# Designing a minibinder against LRP2-binding protein

The starting design is a helical minibinder of 92 residues with no reliably predicted position on its target, LRP2-binding protein from Araneoidea. All structures and outcomes here are computed, and none has been confirmed by experiment.

Target sequence: MGELCYKGIVVPKDDRMAEKYWLRGATMAKSPATGCHYYGTVECQASLGMFYSNAQDSNLKKAFQWHKRAQESGNLVSEGALGIMYLFGIGTDQELQLAYHHLTSAAAKGNTYAKGYLAAYYYKRQMYGRTISLGRELLTMDDFKSSARSQGCPVDHVKRGMSIGCYYYALCCQYGYGTLKDCEFAKDLIKKALKLCPDIAFDVHEKAILGTA

Starting binder: RLRRLSRRLRKITLEELIEFFNSPEIQRVLRRLSGKSIELLLKMLYVLVKLGFPVEEIIAFLRDHFPPEDVSDDDLRYILEKLEEFFARLLR

A model of the two together, with the target as the first chain:
């Protein structure tokens, strides 16, 4: 229920209502008999992480806290988000070792958003062979709806991950980093990246002005 | 007609581009766009300019994301021409 609110089916009409709904689900006490969380609690925690990541004010620490709680219970989307938040110091101090740990873990489990930012990480570390390898892998994805369903994330997150991967692959081709320089192919990759997500290249190119982690 | 932006424009900073967007003549051209649409235009233009696309390719790509009734092709071309003039003044 909270997840549907995040996916925009309900949320575009009343953000305050969605927040209250998710808070109720996310704070349900564990069953006294089993010690386990009630069904949907972890999903509500991940939804709150995403909600506060999109907020216009200084709610980024709340986003970090909710993503961390969801990740501790195994949520794949929130693990990717934590990796990004540690990478850029969003809602927490920058911690490159933790960023790498969470990004690689989430990417290995199929989180496309994490794969995109892992390519960004490799590019910034001048590990261009790995940047290109991830970019090529992301280019082979062609069924966004299926990928989003299997990852438990919005289609937009899959598109954002692909866009980031294409962008950094394009930079490698444009400058000849780890590959033969090919500016025409780089231009095609940039056009694809901007078609997938018109503002993602700006957000990852400039430091931490991302509203979403 | 301006066909390509100066290669030096690739060095424009985000602060300089924001200053350009805040100028009265540009604000008048952008008057029909929402604040969110202006932010998107700024972000897209920043990337496209730094990557060195020709003017007509920049306009074509921007056209896909902004309705012509809100900002025409002539408006987009005017913005790019003024950006070139603005940055040329900064280098002097």
């Amino acid at each position: 229920m909270g997840e549907l609110c995040y996916k925009g089916i309900v949320v575009p009409k009343d953000d305050r209502m969605a927040e209250k709904y998710w808070l109720r689900g996310a704070t349900m006490a564990k069953s006294p008999a089993t010690g386990c969380h009630y069904y949907g609690t972890v999903e509500c925690q991940a939804s709150l992480g995403m909600f506060y990541s999109n907020a216009q004010d200084s709610n980024l620490k709340k986003a970090f806290q909710w993503h961390k709680r969801a990740q501790e219970s195994g949520n794949l989307v929130s693990e990717g988000a934590l990796g990004i938040m540690y990478l850029f110091g969003i809602g927490t101090d920058q911690e490159l070792q933790l960023a790498y740990h969470h990004l690689t873990s989430a990417a290995a489990k199929g989180n496309t958003y994490a794969k995109g930012y892992l390519a960004a990480y490799y590019y910034k570390r001048q590990m261009y062979g790995r940047t290109i390898s991830l970019g090529r892998e992301l280019l082979t994805m062609d069924d966004f709806k299926s990928s989003a369903r299997s990852q438990g994330c919005p289609v937009d997150h899959v598109k954002r991950g692909m866009s980031i991967g294409c962008y950094y692959y394009a930079l490698c081709c444009q400058y000849g980093y780890g590959t033969l320089k090919d500016c025409e192919f780089a231009k095609d990759l940039i056009k694809k990246a901007l078609k997938l997500c018109p503002d993602i290249a700006f957000d990852v190119h400039e430091k931490a002005i991302l509203g979403t982690a | 007609r301006l066909r390509r932006l100066s290669r030096r424009l690739r060095k424009i900073t985000l602060e300089e581009l924001i200053e350009f967007f805040n100028s009265p003549e540009i604000q008048r051209v952008l008057r029909r766009l929402s604040g969110k649409s202006i932010e998107l235009l700024l972000k897209m233009l920043y990337v496209l300019v730094k990557l060195g696309f020709p003017v007509e390719e920049i306009i074509a790509f921007l056209r896909d994301h902004f309705p012509p009734e809100d900002v025409s092709d002539d408006d987009l071309r005017y913005i790019l021409e003024k950006l070139e003039e603005f940055f040329a003044r900064l280098l002097r």

Each round makes replacements in the working design, the best binder so far, and is judged against it.

## Round 1: K11G/F87Y

Q: What does K11G/F87Y do in helices 1 and 6?

A: Computed binding stays about level, and the pair is dropped. Removing a positive side chain and adding a hydroxyl to a ring leaves the binder without a settled position.

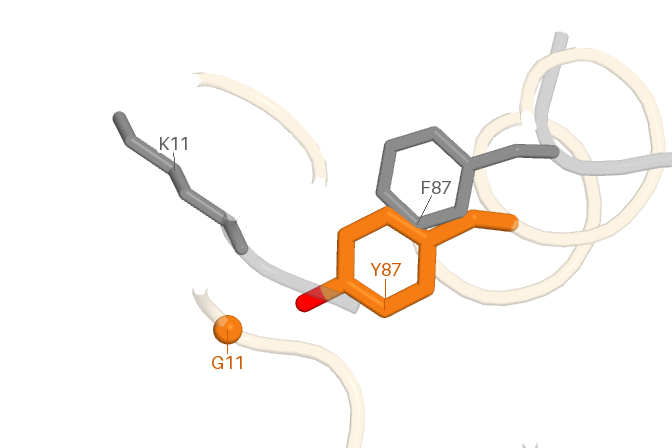
K11G/F87Y, with old side chains gray and new ones orange; target residues, blue in close-ups, are too distant to appear. Dashes in these pictures mark polar contacts in a single prediction; a bond that most other predictions lack is treated as absent in the text.

## Round 2: Y46F/F61D

Q: How does Y46F/F61D fare in helices 4 and 5?

A: Computed binding goes down, so the starting design stays. Neither version docks reliably enough for contacts to explain the loss.

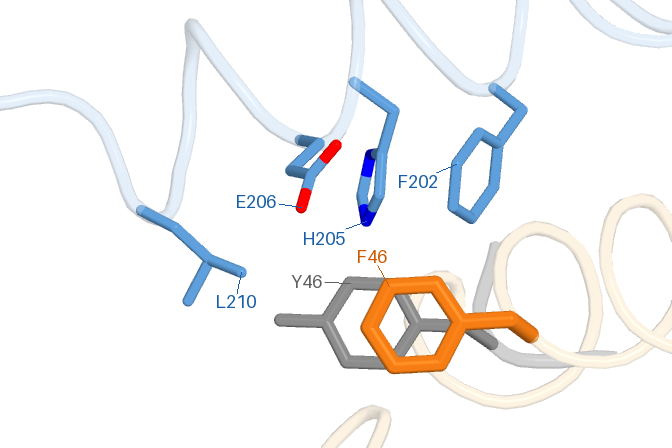
Y46F with target F202, H205, E206 and L210.

## Round 3: L14D/H65A

Q: What follows from L14D/H65A, an acid in helix 2 and a smaller side chain in helix 5?

A: Predicted binding is essentially unchanged. The binder's placement remains uncertain, and neither replacement is kept.

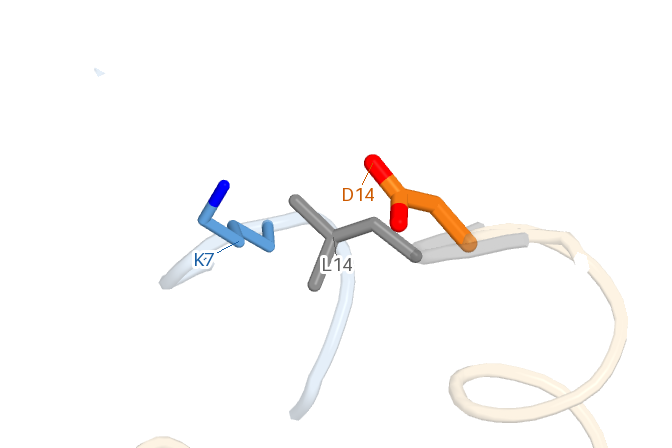
L14D near target K7, with the old binder laid onto the new pose.

## Round 4: L14I/F61V

Q: What happens with L14I/F61V, which puts branched hydrophobic residues in helices 2 and 5?

A: Computed binding goes up, and this becomes the working design. A defined pose emerges, with binder I14 against target F202 and binder V61 against target K191.

An aromatic ring and the hydrocarbon stem of a lysine both offer nonpolar surface, which may suit these residues better than the aspartates tried earlier. Neither replacement can be credited separately.

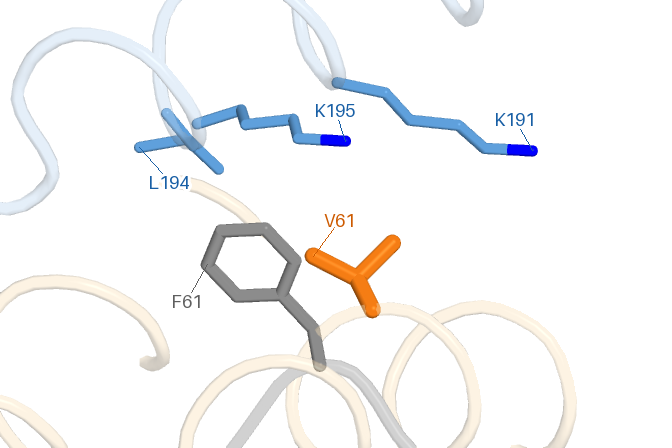
F61V with target K191, L194 and K195.

## Round 5: L42I/E57K

Q: What is the effect of L42I/E57K in helices 4 and 5?

A: The variant is predicted to bind much more weakly and is discarded. In the working design, L42 has no consistent partner, while E57 forms a salt bridge with target K187 despite lying near the acidic target E184. The variant has no dependable pose, perhaps because K57 repels the target lysine that glutamate attracts.

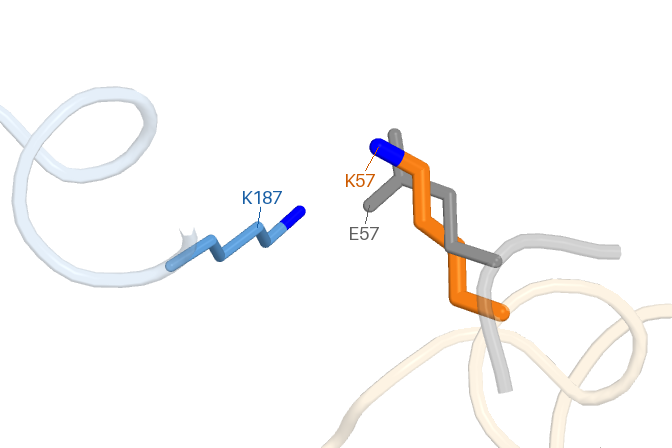
E57K with target K187.

## Round 6: L51E

Q: What does L51E, a hydrophobic residue exchanged for an acid in helix 4, bring about?

A: Computed binding goes up sharply, and L51E joins the working design. Binder L51 simply rests against target I190. E51 keeps that contact, lies against target H205, and hydrogen-bonds to target Q174 and H205. Glutamate probably fits because its stem covers nonpolar surface while its tip reaches polar partners.

The binder also shifts. Its V47 meets target H205, its G52 backbone hydrogen-bonds to target K187, and its F53 meets target K191. Binder E57 gives up the bridge to target K187 but escapes the like charge of target E184, so the gain may extend beyond position 51.

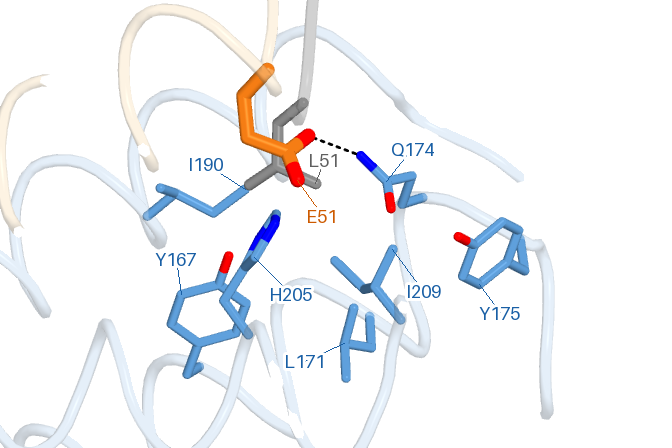
L51E among target Y167, Q174, I190 and H205.

## Round 7: L40T/Y46R

Q: How does helix 4 respond to L40T/Y46R?

A: Computed binding goes down, and the pair is left behind. Binder T40 retains leucine's contact with target P198 and adds target D199. Binder Y46 lies across target F202, H205 and E206, hydrogen-bonding to the last, whereas R46 finds no lasting partner.

The pose moves, separating binder I14, K43 and V47 from target F202, D199 and H205, respectively. Losing the broad tyrosine ring is a plausible cause, though L40T may contribute.

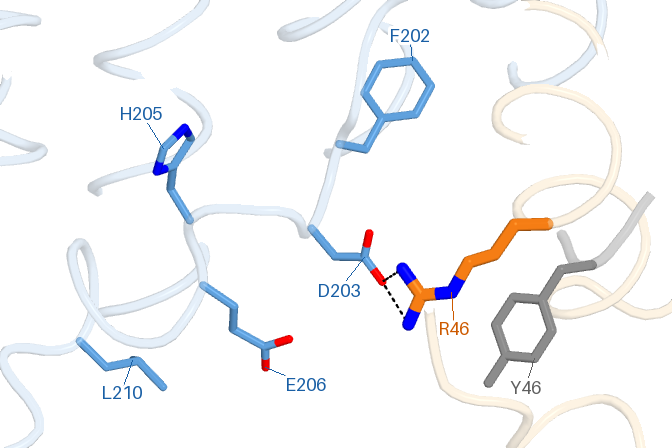
Y46R with target F202, D203, H205 and E206.

## Round 8: K43R/K50N

Q: What comes of K43R/K50N, which replaces two lysines in helix 4?

A: Much weaker binding is predicted, so both lysines stay. Binder R43, like K43, bridges to target D199 and leans on target F202, while position 50 only grazes target H205 in either form. Binder H65 loses its hydrogen bond to the backbone of target K195, but the contacts hardly explain so large a drop.

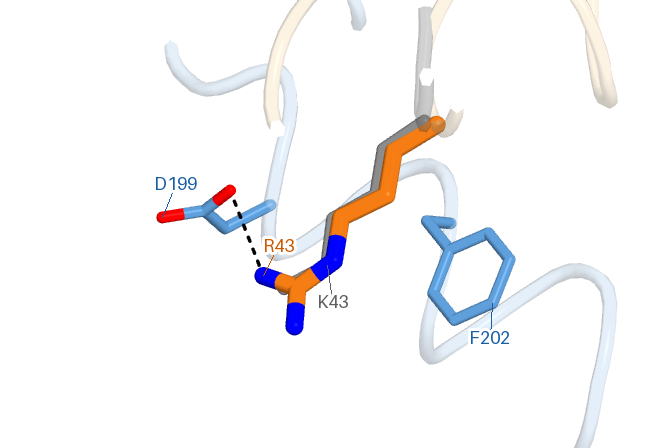
K43R with target D199 and F202.

## Round 9: K43S/F53Y

Q: What about K43S/F53Y, in helix 4 and the following loop?

A: Computed binding goes down steeply, and the working design stands. Its K43 engages target D199 and F202, and its F53 nestles against target K187, I190 and K191. The variant cannot be placed reliably. Serine lacks the charge for a salt bridge, and tyrosine's hydroxyl may crowd the loop contact, so either could be responsible.

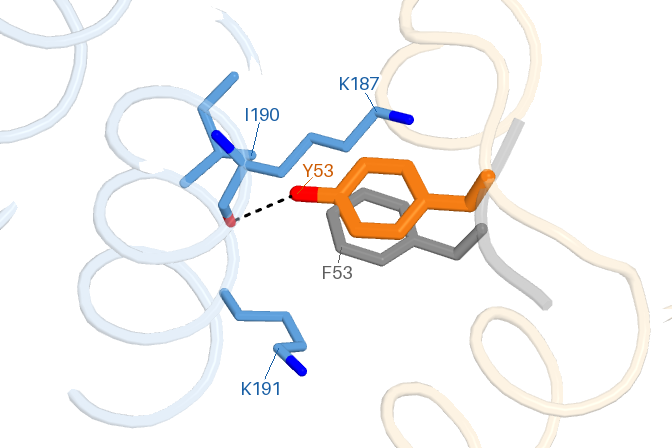
F53Y with target K187, I190 and K191.

## Round 10: Y46R/H65W

Q: Where does Y46R/H65W, in helices 4 and 5, lead?

A: The design is predicted to bind far more weakly and is set aside. It gives up both the Y46 ring over target F202, H205 and E206 and the H65 side chain, which touches target K195 and P198 and hydrogen-bonds to the K195 backbone. No clear pose survives. A second loss involving Y46R suggests that tyrosine matters, although tryptophan's bulk may also interfere.

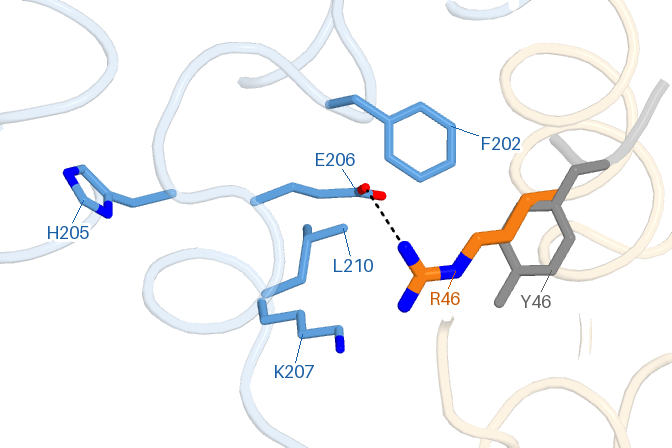
Y46R with target F202, H205, E206 and K207.

## Round 11: E57D

Q: What happens when E57D shortens an acid in helix 5?

A: Computed binding goes down, so E57 remains. Either acid forms a salt bridge with target K191. Elsewhere, binder E51 gains a hydrogen bond to target Y167 but stops nestling against target H205, and binder M44 parts from target L194. Holding the bridge with a shorter side chain may pull neighboring contacts out of place.

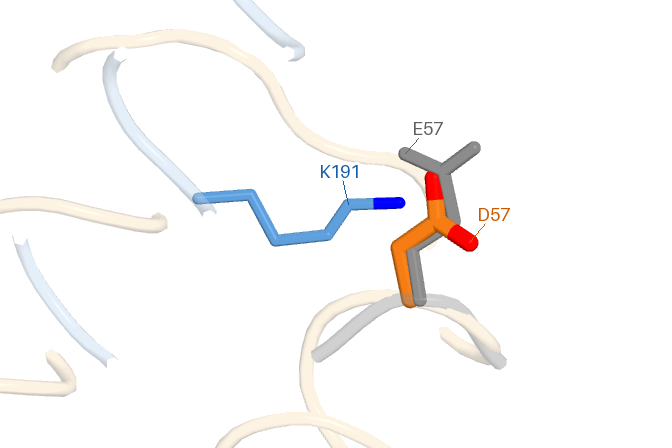
E57D with target K191.

## Round 12: L40H

Q: How does L40H in helix 4 turn out?

A: Computed binding goes far down, and leucine is retained. Binder L40 sits against target P198, while the H40 variant has no trustworthy pose. Proline's nonpolar ring probably favors an aliphatic neighbor over a polar one, a reading also consistent with the loss involving L40T.

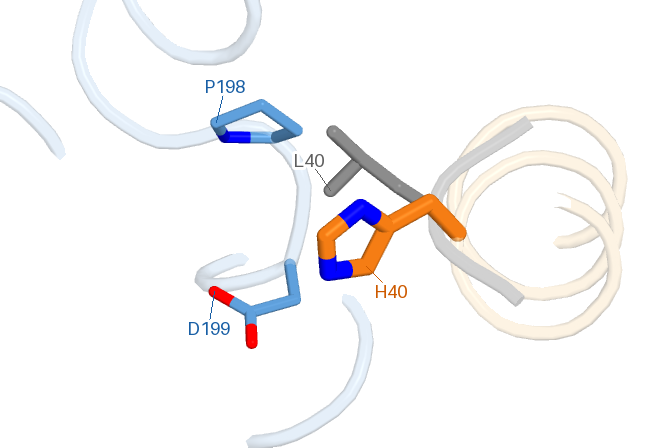
L40H with target P198 and D199.

## Round 13: K43I/E57K

Q: What does K43I/E57K do by removing one charge and reversing another?

A: Predicted binding weakens greatly, and the pair is dropped. The working design has salt bridges from K43 to target D199 and from E57 to target K191. The new side chains can form neither, which may be why docking becomes uncertain, though their shares cannot be separated.

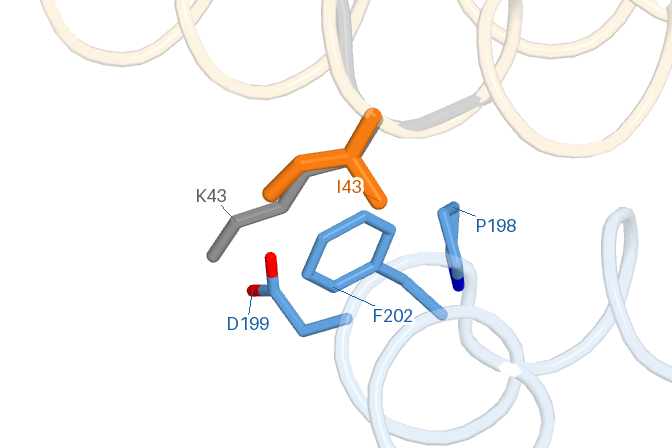
K43I with target P198, D199 and F202, the variant laid onto the earlier design's pose.

## Round 14: M44I/L48M

Q: What results from M44I/L48M, two hydrophobic exchanges in helix 4?

A: The variant is predicted to bind more tightly and becomes the working design. Binder M44 touches target L194 and P198, whereas I44 touches only P198. M48 takes over leucine's contact with target L194.

Binder K43 now also presses against target D199, and the hydrogen bond from binder H65 moves from the backbone of target K195 to that of L194. The pair may fit this nonpolar patch more snugly, but neither replacement is tested alone.

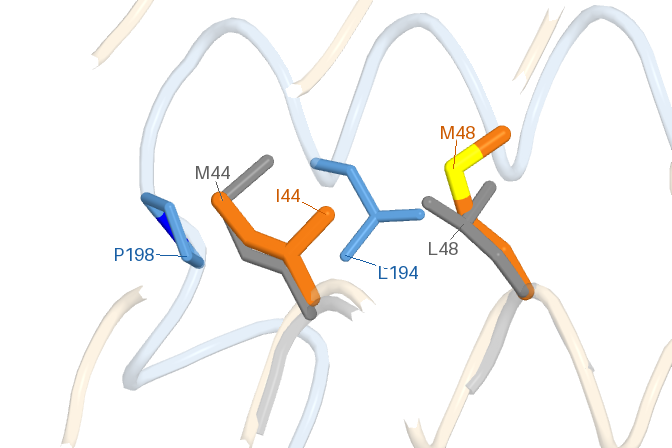
M44I/L48M with target L194 and P198.

## Round 15: I14V/L42F

Q: How does I14V/L42F, smaller in helix 2 and larger in helix 4, compare?

A: Computed binding holds about steady, and the working design is unchanged. In a shifted pose, binder V14 only brushes target E206, giving up isoleucine's contact with target F202. Binder F42 reaches target I9 where leucine has no regular partner, and binder H65 regains its bond to the backbone of target K195. Gains and losses may cancel.

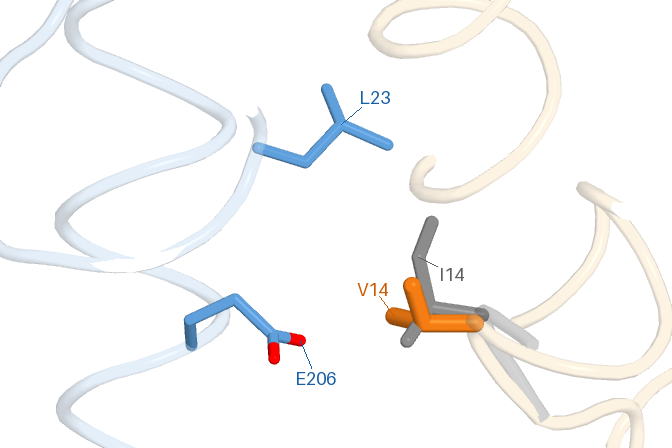
I14V with target L23 and E206, the old binder laid onto the new pose.

## Round 16: I44V/E51R

Q: What is the effect of I44V/E51R in helix 4?

A: Computed binding goes down heavily, and neither replacement is kept. Binder V44 still touches target P198. Binder R51 stays against target I190 but hydrogen-bonds to target Y167 and Y175 instead of Q174 and H205.

Binder E39 and L40 gain contact with target F202, and binder E57 with target K191. However, binder I14 leaves F202, and binder K43 loses its bridge to target D199. The longer, positive arginine may disturb the wider interface, though I44V could share the blame.

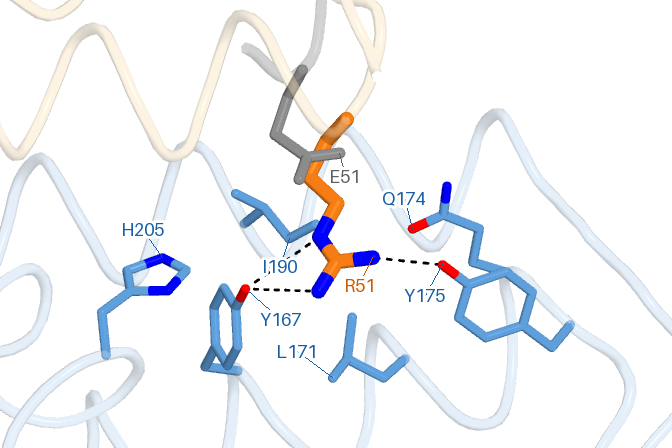
E51R with target Y167, Q174, Y175, I190 and H205.

## The resulting design: L14I/M44I/L48M/L51E/F61V

The best design carries the replacements from rounds 4, 6 and 14. It has a confidently modelled interface and is predicted to bind far more tightly than the start.

Final binder: RLRRLSRRLRKITIEELIEFFNSPEIQRVLRRLSGKSIELLLKILYVMVKEGFPVEEIIAVLRDHFPPEDVSDDDLRYILEKLEEFFARLLR

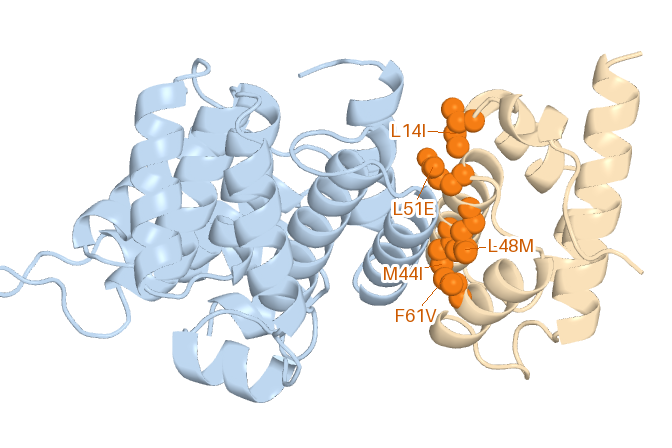
The whole final complex, with the target pale blue, the binder pale orange and the side chains of L14I/M44I/L48M/L51E/F61V as orange spheres.

## What this target wants from a binder

The predictions favor binder helices 4 and 5 lying against a helical patch of the target. Its nonpolar center takes hydrophobic side chains: binder L40 and I44 on target P198, V47 and M48 on target L194, and I14 on target F202. Binder F53 and V61 extend this cover to target K191, and the ring of binder Y46 spans target F202, H205 and E206.

The clearest single preference is glutamate at binder position 51, hydrogen-bonding to target Q174 and H205. Complementary charges surround the center, with binder K43, E57 and D64 facing target D199, K191 and K195, respectively, while binder H65 bonds to the target backbone.

The predictions argue directly against histidine at binder position 40 and a shorter acid at 57. On the less certain evidence of paired replacements, they also disfavor a positive charge at 46, 51 or 57 and the loss of lysine at 43.